User: The target is a cystatin domain of rat kininogen-1: CNDESLFQAVDTALKKYNAGLKSGNQFVLYQVTEGTKKDGSKTFYSFKYQIKEGNCSVQSGFAWQDCDFKDAEEAATGECTATLEKRRNNKFSIATQICNITPGK

The starting design is an 84-residue minibinder: SSFSALRNGFQITAADLEAMSDAEAEALFEEIARARGVTDPEERAERREEFMEQFRRLKEEARRRGLSEEERQSAVSVSVYRVD

A model of the two together, with the target as the first chain:
């Protein structure tokens, strides 16, 4: 499995998740826990990744890479499952994404 | 109770996800796909297949692990995207 393509797919997915938030802080990637690649007439990446609430507002304009994690006891945590299609030139199109967020303290 | 609309999809609880039948999940997919403009039949069928696979997997994981009372109230964001 190509780790660079997998992380690009995860980055795309997390950015889309954060772009869909109406308020609050962006979430930051914590760990990719599962990943598979299916090669055929089209190439799909399916993966599960863990996220934690960061310290940047969704309205800040910062990418998640530029945000630090909020303190662990206070941070919301999440787990996302996503499937993306790899397009030409290392671009990805997200097919589906489901994220489950547990609120912080 | 009711689903909440998000910019990219809908939000439900983990309890809702666990309790939904396949028919209910397909209905949710169709509503999201319509709202997001996924109108091409071949693309829509591909997205539906992937969505249902993810849904069944997550539902099975929830049943196997068992959800605590706190986890049952957690927010689950469900999104379907058109190809751009």
């Amino acid at each position: 499995c190509n780790d660079e393509s997998l992380f690009q797919a995860v980055d795309t997915a997390l950015k889309k998740y954060n772009a869909g938030l109406k308020s609050g802080n962006q979430f930051v990637l914590y760990q990719v826990t599962e990943g598979t690649k299916k090669d055929g007439s089209k190439t799909f990446y399916s993966f599960k990744y863990q996220i934690k609430e960061g310290n940047c507002s969704v309205q800040s304009g910062f990418a998640w890479q530029d945000c630090d994690f909020k303190d662990a006891e206070e941070a919301a945590t999440g787990e996302c499952t996503a499937t993306l299609e790899k397009r030409r030139n290392n671009k990805f199109s997200i097919a589906t994404q489901i994220c489950n967020i547990t609120p912080g303290k | 109770s009711s689903f909440s609309a998000l910019r990219n999809g809908f939000q439900i609880t983990a309890a809702d996800l666990e309790a939904m039948s396949d028919a209910e999940a397909e209905a949710l997919f169709e509503e999201i796909a319509r709202a997001r403009g996924v109108t091409d039949p071949e693309e829509r069928a591909e997205r539906r297949e992937e969505f249902m696979e993810q849904f069944r997997r997550l539902k099975e994981e929830a049943r196997r692990r068992g959800l605590s009372e706190e986890e049952r109230q957690s927010a689950v964001s469900v999104s379907v995207y058109r190809v751009d």

What is the site like?

Reply: It centres on the target's strand from I94 to T102, with neighbouring strands and a helix carrying K16, Y17 and A19. The starting design has no reliable pose on the target. All structures and binding changes here are computed from modelled interfaces, not measured.

User: What does A75→S do in the binder's second strand?

Reply: It is predicted to be neutral. The added hydroxyl leaves the pose unresolved, and the starting sequence remains the working design.

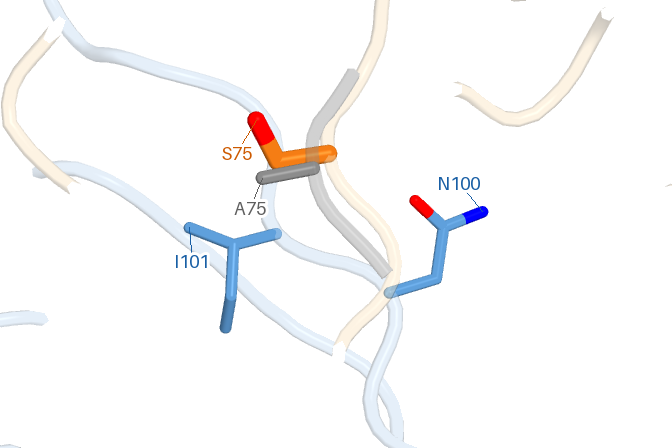
A75→S near target N100 and I101, with the old side chain gray, the new one orange and target residues blue. The close-ups each come from a single predicted structure, whose polar contacts are dashed; the discussion ignores those that don't recur across predictions.

User: And V38→I, in a loop?

Reply: This is also predicted to be neutral and is not kept. The slightly larger side chain finds no consistent partner on the target.

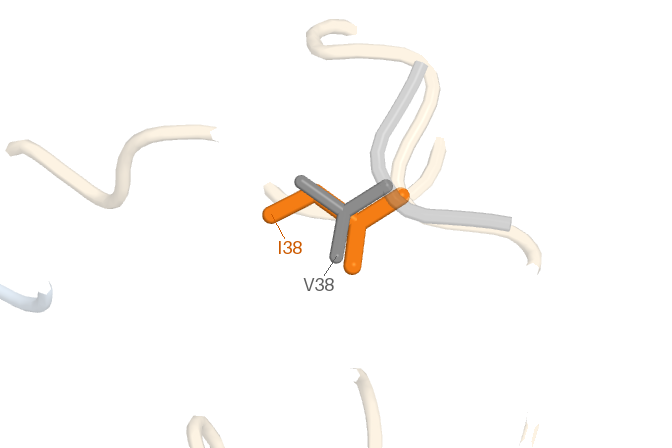
V38→I, with no target residue close enough to draw.

User: What about L6→Y + V78→S?

Reply: That design is a poorer predicted binder. A loop gains an aromatic ring and the second strand loses a hydrophobic side chain, but their effects cannot be separated.

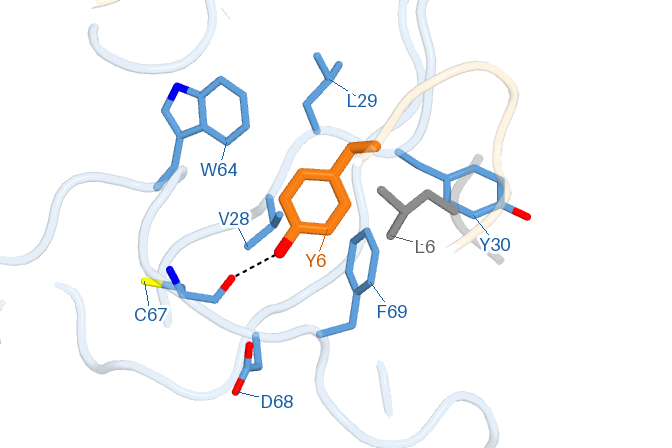
L6→Y, with the old binder overlaid on the new pose, near target V28, L29, Y30, W64, C67, D68 and F69.

User: F3→Y + R57→S + V80→I?

Reply: Together they are predicted to be deleterious. They add a loop hydroxyl, remove a charge from the third helix and enlarge a strand residue, without settling the pose.

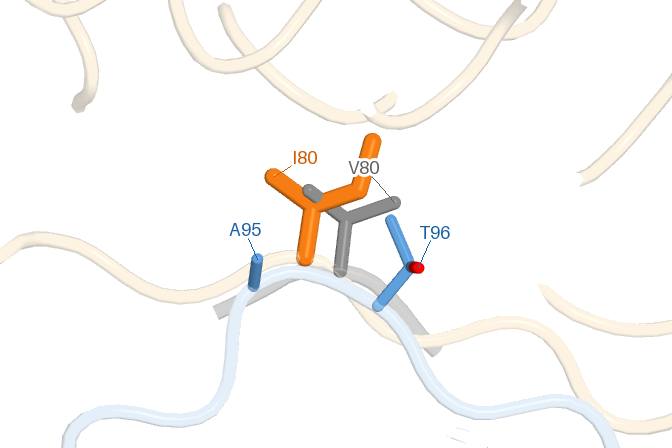
V80→I beside target A95 and T96.

User: How does E46→Y + V78→H fare?

Reply: It gives a poorer predicted binder. The third helix trades an acid for a ring, and a strand valine becomes more polar. No dependable contacts explain the loss.

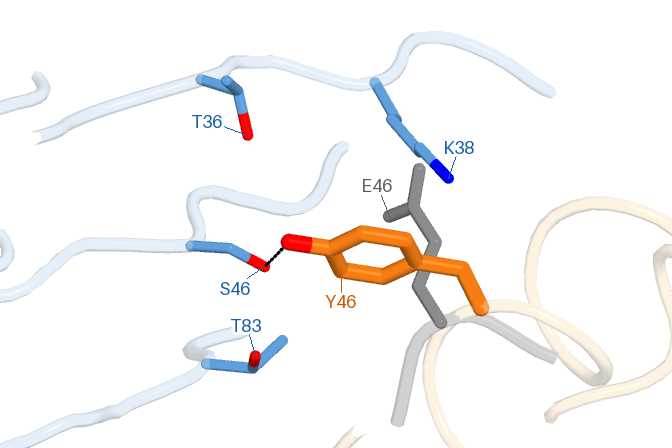
E46→Y, with the old binder overlaid on the new pose, near target T36, K38, S46 and T83.

User: What about E43→R in the third helix?

Reply: The substitution is predicted to be deleterious. It reverses a charge, but the placement is too uncertain to blame a particular interaction.

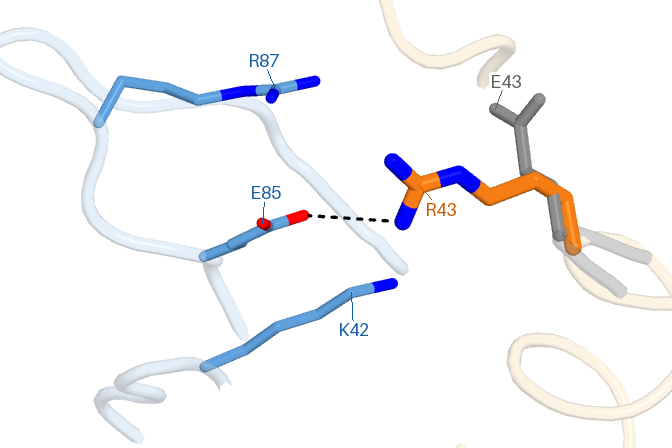
E43→R near target K42, E85 and R87.

User: N8→R + A75→L?

Reply: This is a slightly poorer predicted binder. With a positive charge in the loop and a larger hydrophobic strand residue, the pose stays undefined.

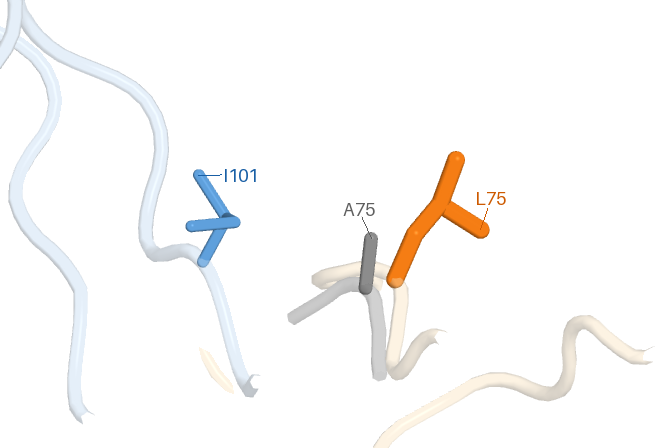
A75→L beside target I101.

User: And E50→K + S74→M + S77→Q?

Reply: The combination is predicted to be deleterious. It reverses a helix charge and replaces loop and strand serines with longer residues. None can be singled out.

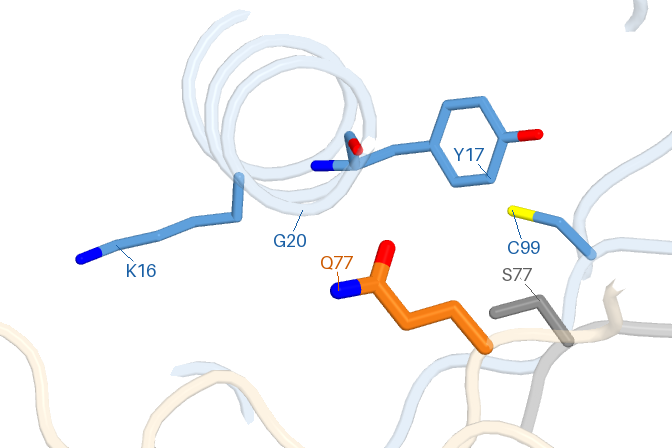
S77→Q near target K16, Y17, G20 and C99.

User: What does Y81→F do in the second strand?

Reply: It makes a poorer predicted binder. Only the ring's hydroxyl is removed, which suggests that group matters, though no partner can be assigned.

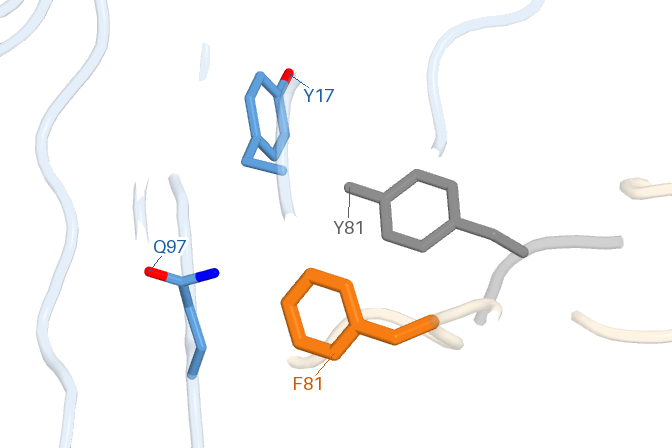
Y81→F, with the old binder overlaid on the new pose, near target Y17 and Q97.

User: R47→Q?

Reply: It is predicted to be slightly deleterious. An uncharged amide replaces a positive group in the third helix, with no clear pose to explain the cost.

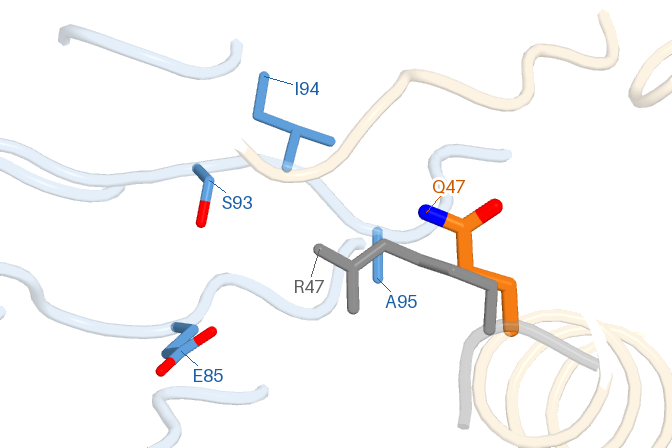
R47→Q near target E85, S93, I94 and A95.

User: How about A23→E?

Reply: The prediction is neutral. The second helix appears to tolerate an acid here, but the binder's placement remains uncertain.

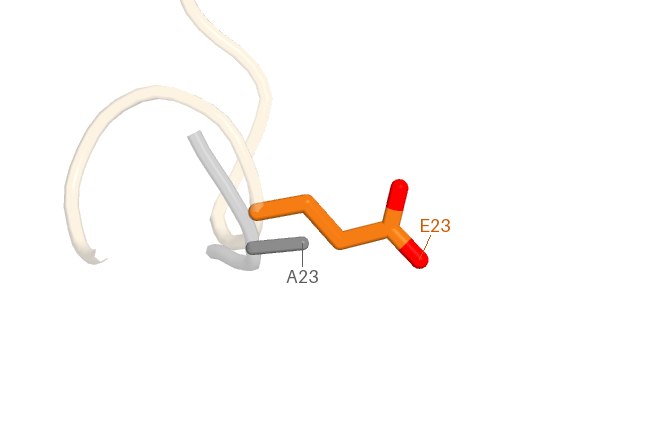
A23→E, with no target residue near enough to show.

User: And Y81→R?

Reply: A poorer predicted binder results. A flexible, charged chain replaces the aromatic ring, and neither version docks reliably.

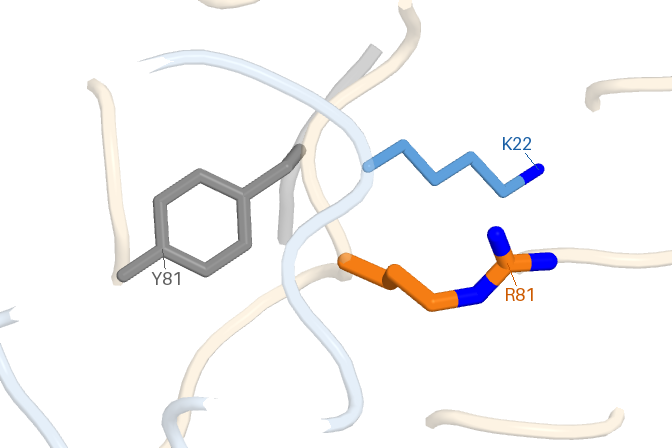
Y81→R, with the old binder overlaid on the new pose, near target K22.

User: What about A45→R + R47→L + Y81→R?

Reply: This set is predicted to be deleterious. Moving a positive charge along the third helix and adding a leucine does not make up for arginine at 81.

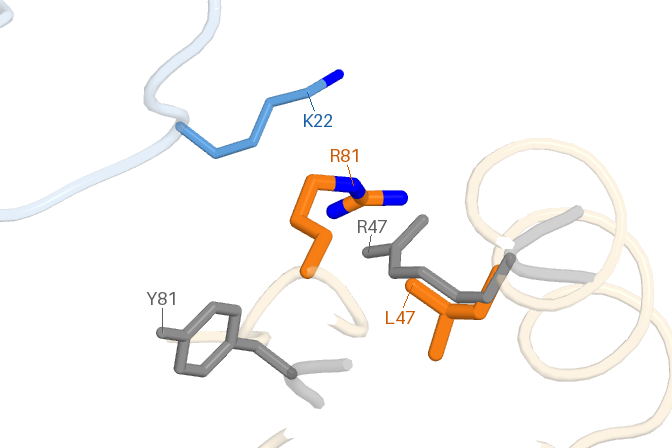
Y81→R + R47→L, with the old binder overlaid on the new pose and target K22 drawn.

User: A75→F?

Reply: That is a poorer predicted binder. A bulky ring may suit this strand position badly, though no firm contacts show why. The working design is still the starting sequence.

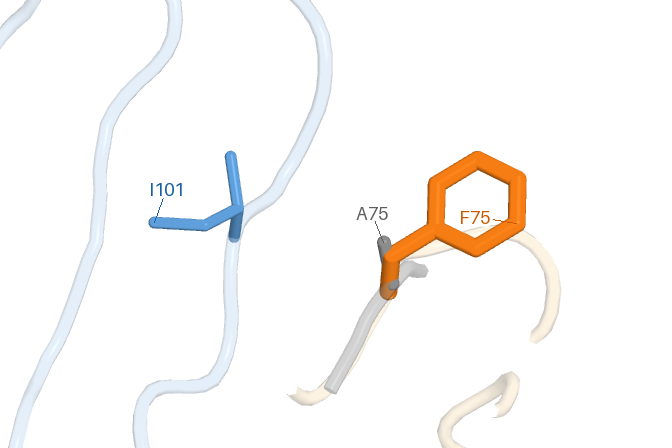
A75→F beside target I101.

User: What happens with E43→R + A62→F?

Reply: The pair is predicted to be beneficial and becomes the working design. Both sit in the third helix, and the binder now takes a defined pose. Its F62 grazes target N100, while its R43 lies near target K42 and R87, normally an unfavorable meeting of like charges.

Since E43→R alone is predicted to be deleterious, the gain appears to need F62, by itself or together with R43. So light a contact does not fully explain it.

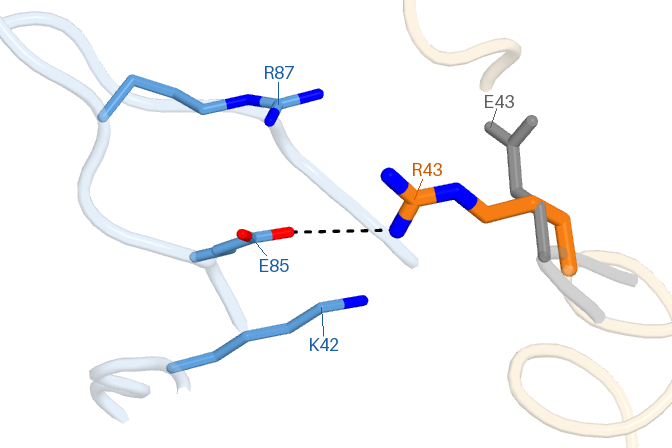
E43→R near target K42, E85 and R87.

User: And V78→I on that background?

Reply: It gives a better predicted binder and is carried forward. Valine already rests against target I98, and isoleucine keeps that partner. Both are branched residues suited to strands, so the extra carbon probably fills out the hydrophobic contact while preserving the backbone's shape. The earlier losses with polar serine or histidine here fit that reading, although those designs include other substitutions.

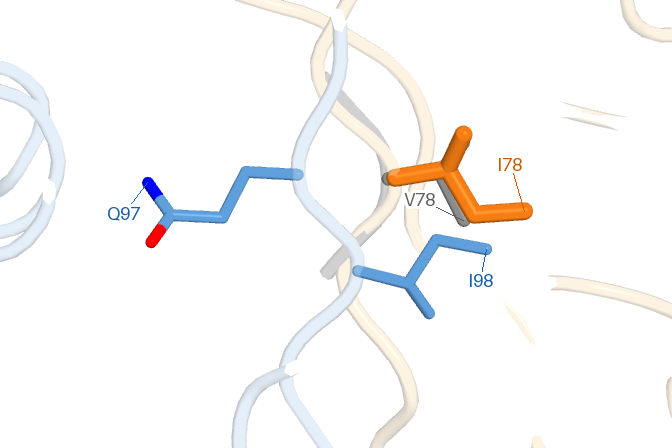
V78→I beside target Q97 and I98.

User: What does Y81→F do in this working design?

Reply: It is predicted to be strongly deleterious. The binder's Y81 lies against target K16 and I94, and its backbone hydrogen-bonds to that of target A95. With phenylalanine, the defined pose disappears. Those contacts do not obviously require a hydroxyl, so they leave the size of the loss unexplained.

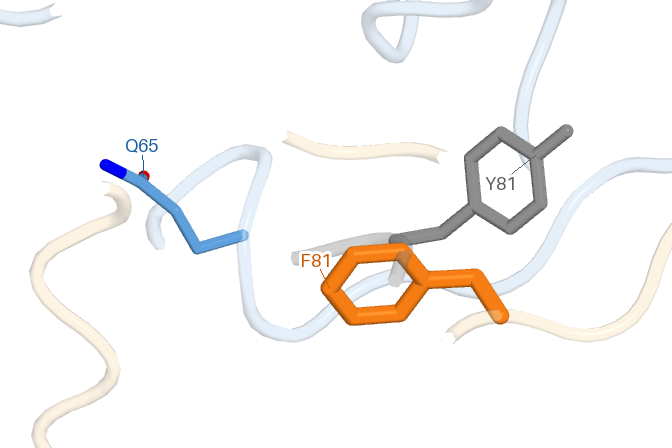
Y81→F, with the old binder overlaid on the new pose, near target Q65.

User: And V38→I + Y81→F?

Reply: Together they are predicted to be neutral, so the working design keeps V38 and Y81. F81 retains the contact with target K16 and the backbone bond to A95, but leans on A95 in place of I94. Target I94 is met by the binder's I38, where valine has no lasting contact.

Elsewhere, binder N8 hydrogen-bonds to the backbone of target K16. Binder R43 leaves target K42, hydrogen-bonds to S93 and touches I94. Binder R47 and F62 lose their respective contacts with target A95 and N100. Compared with Y81→F alone, I38 seems to compensate, perhaps by covering target I94.

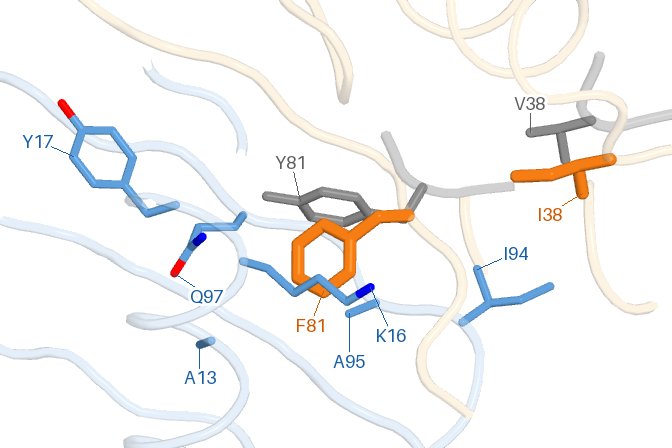
Y81→F + V38→I near target A13, K16, Y17, I94, A95 and Q97.

User: What about A75→K + S77→V + V83→W?

Reply: This is a better predicted binder and becomes the working design. Like serine, V77 pairs its backbone with target C99, but it also packs against target Y17. K75 keeps alanine's backbone hydrogen bonds to target N100 and I101, while loop residue 83 has no regular partner before or after. Binder Y81 gains packing against target Q97, and binder R47 loses its contact with target T96.

Valine is a plausible contributor, since it favors strands and offers the aromatic ring a nonpolar surface, but no design isolates it.

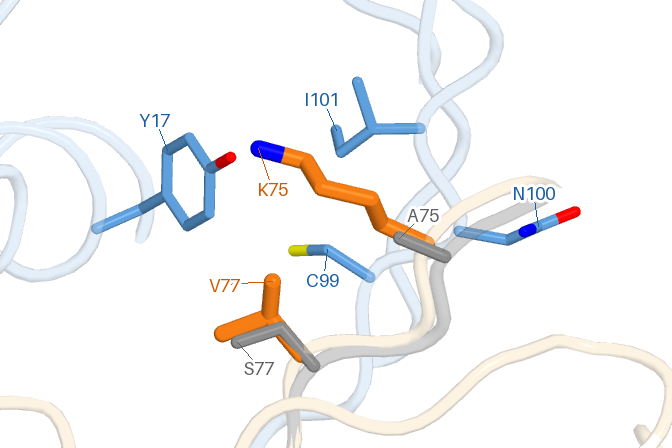
S77→V + A75→K near target Y17, C99, N100 and I101.

User: Which design is best overall?

Reply: The one carrying E43→R + A62→F + A75→K + S77→V + V78→I + V83→W: SSFSALRNGFQITAADLEAMSDAEAEALFEEIARARGVTDPERRAERREEFMEQFRRLKEEFRRRGLSEEERQSKVVISVYRWD

It is a far better predicted binder than the start, though its modelled interface is only moderately certain.

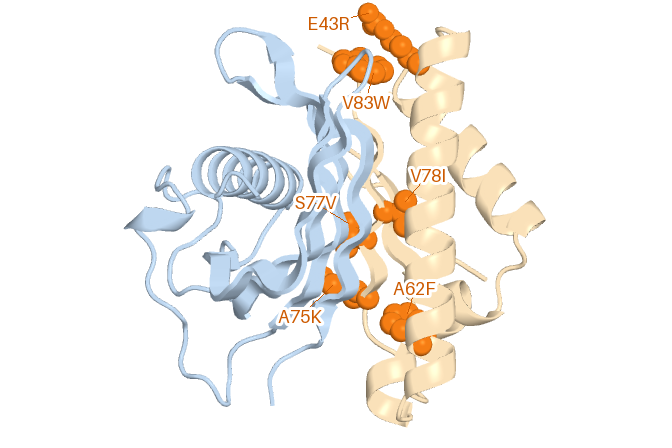
The final complex, with the target pale blue, the binder pale orange and side chains that differ from the start as orange spheres.

User: What does this target want from a binder?

Reply: The predictions favor a strand that pairs with the target's own, joining the backbones of binder positions 75, 77, 79 and 81 to target I101, C99, Q97 and A95. Along it, they favor branched hydrophobic side chains: isoleucine at 78 against target I98 and, less certainly, valine at 77 against target Y17. Tyrosine is preferred at 81, where in the final design it touches target K16, I94, T96 and Q97 and hydrogen-bonds to Q97.

The binder's third helix supports this strand. Its F51 and F62 meet target I98 and N100, its Q54 and R47 hydrogen-bond to target T96 and the I94 backbone, and its E46 and E61 form salt bridges with target K42 and K48. Most of these roles rest on the modelled structure alone.

The predictions disfavor arginine at binder position 81, phenylalanine there without I38 and, in the starting background, phenylalanine at 75 or E43→R alone. More tentatively, they argue against polar residues at 78.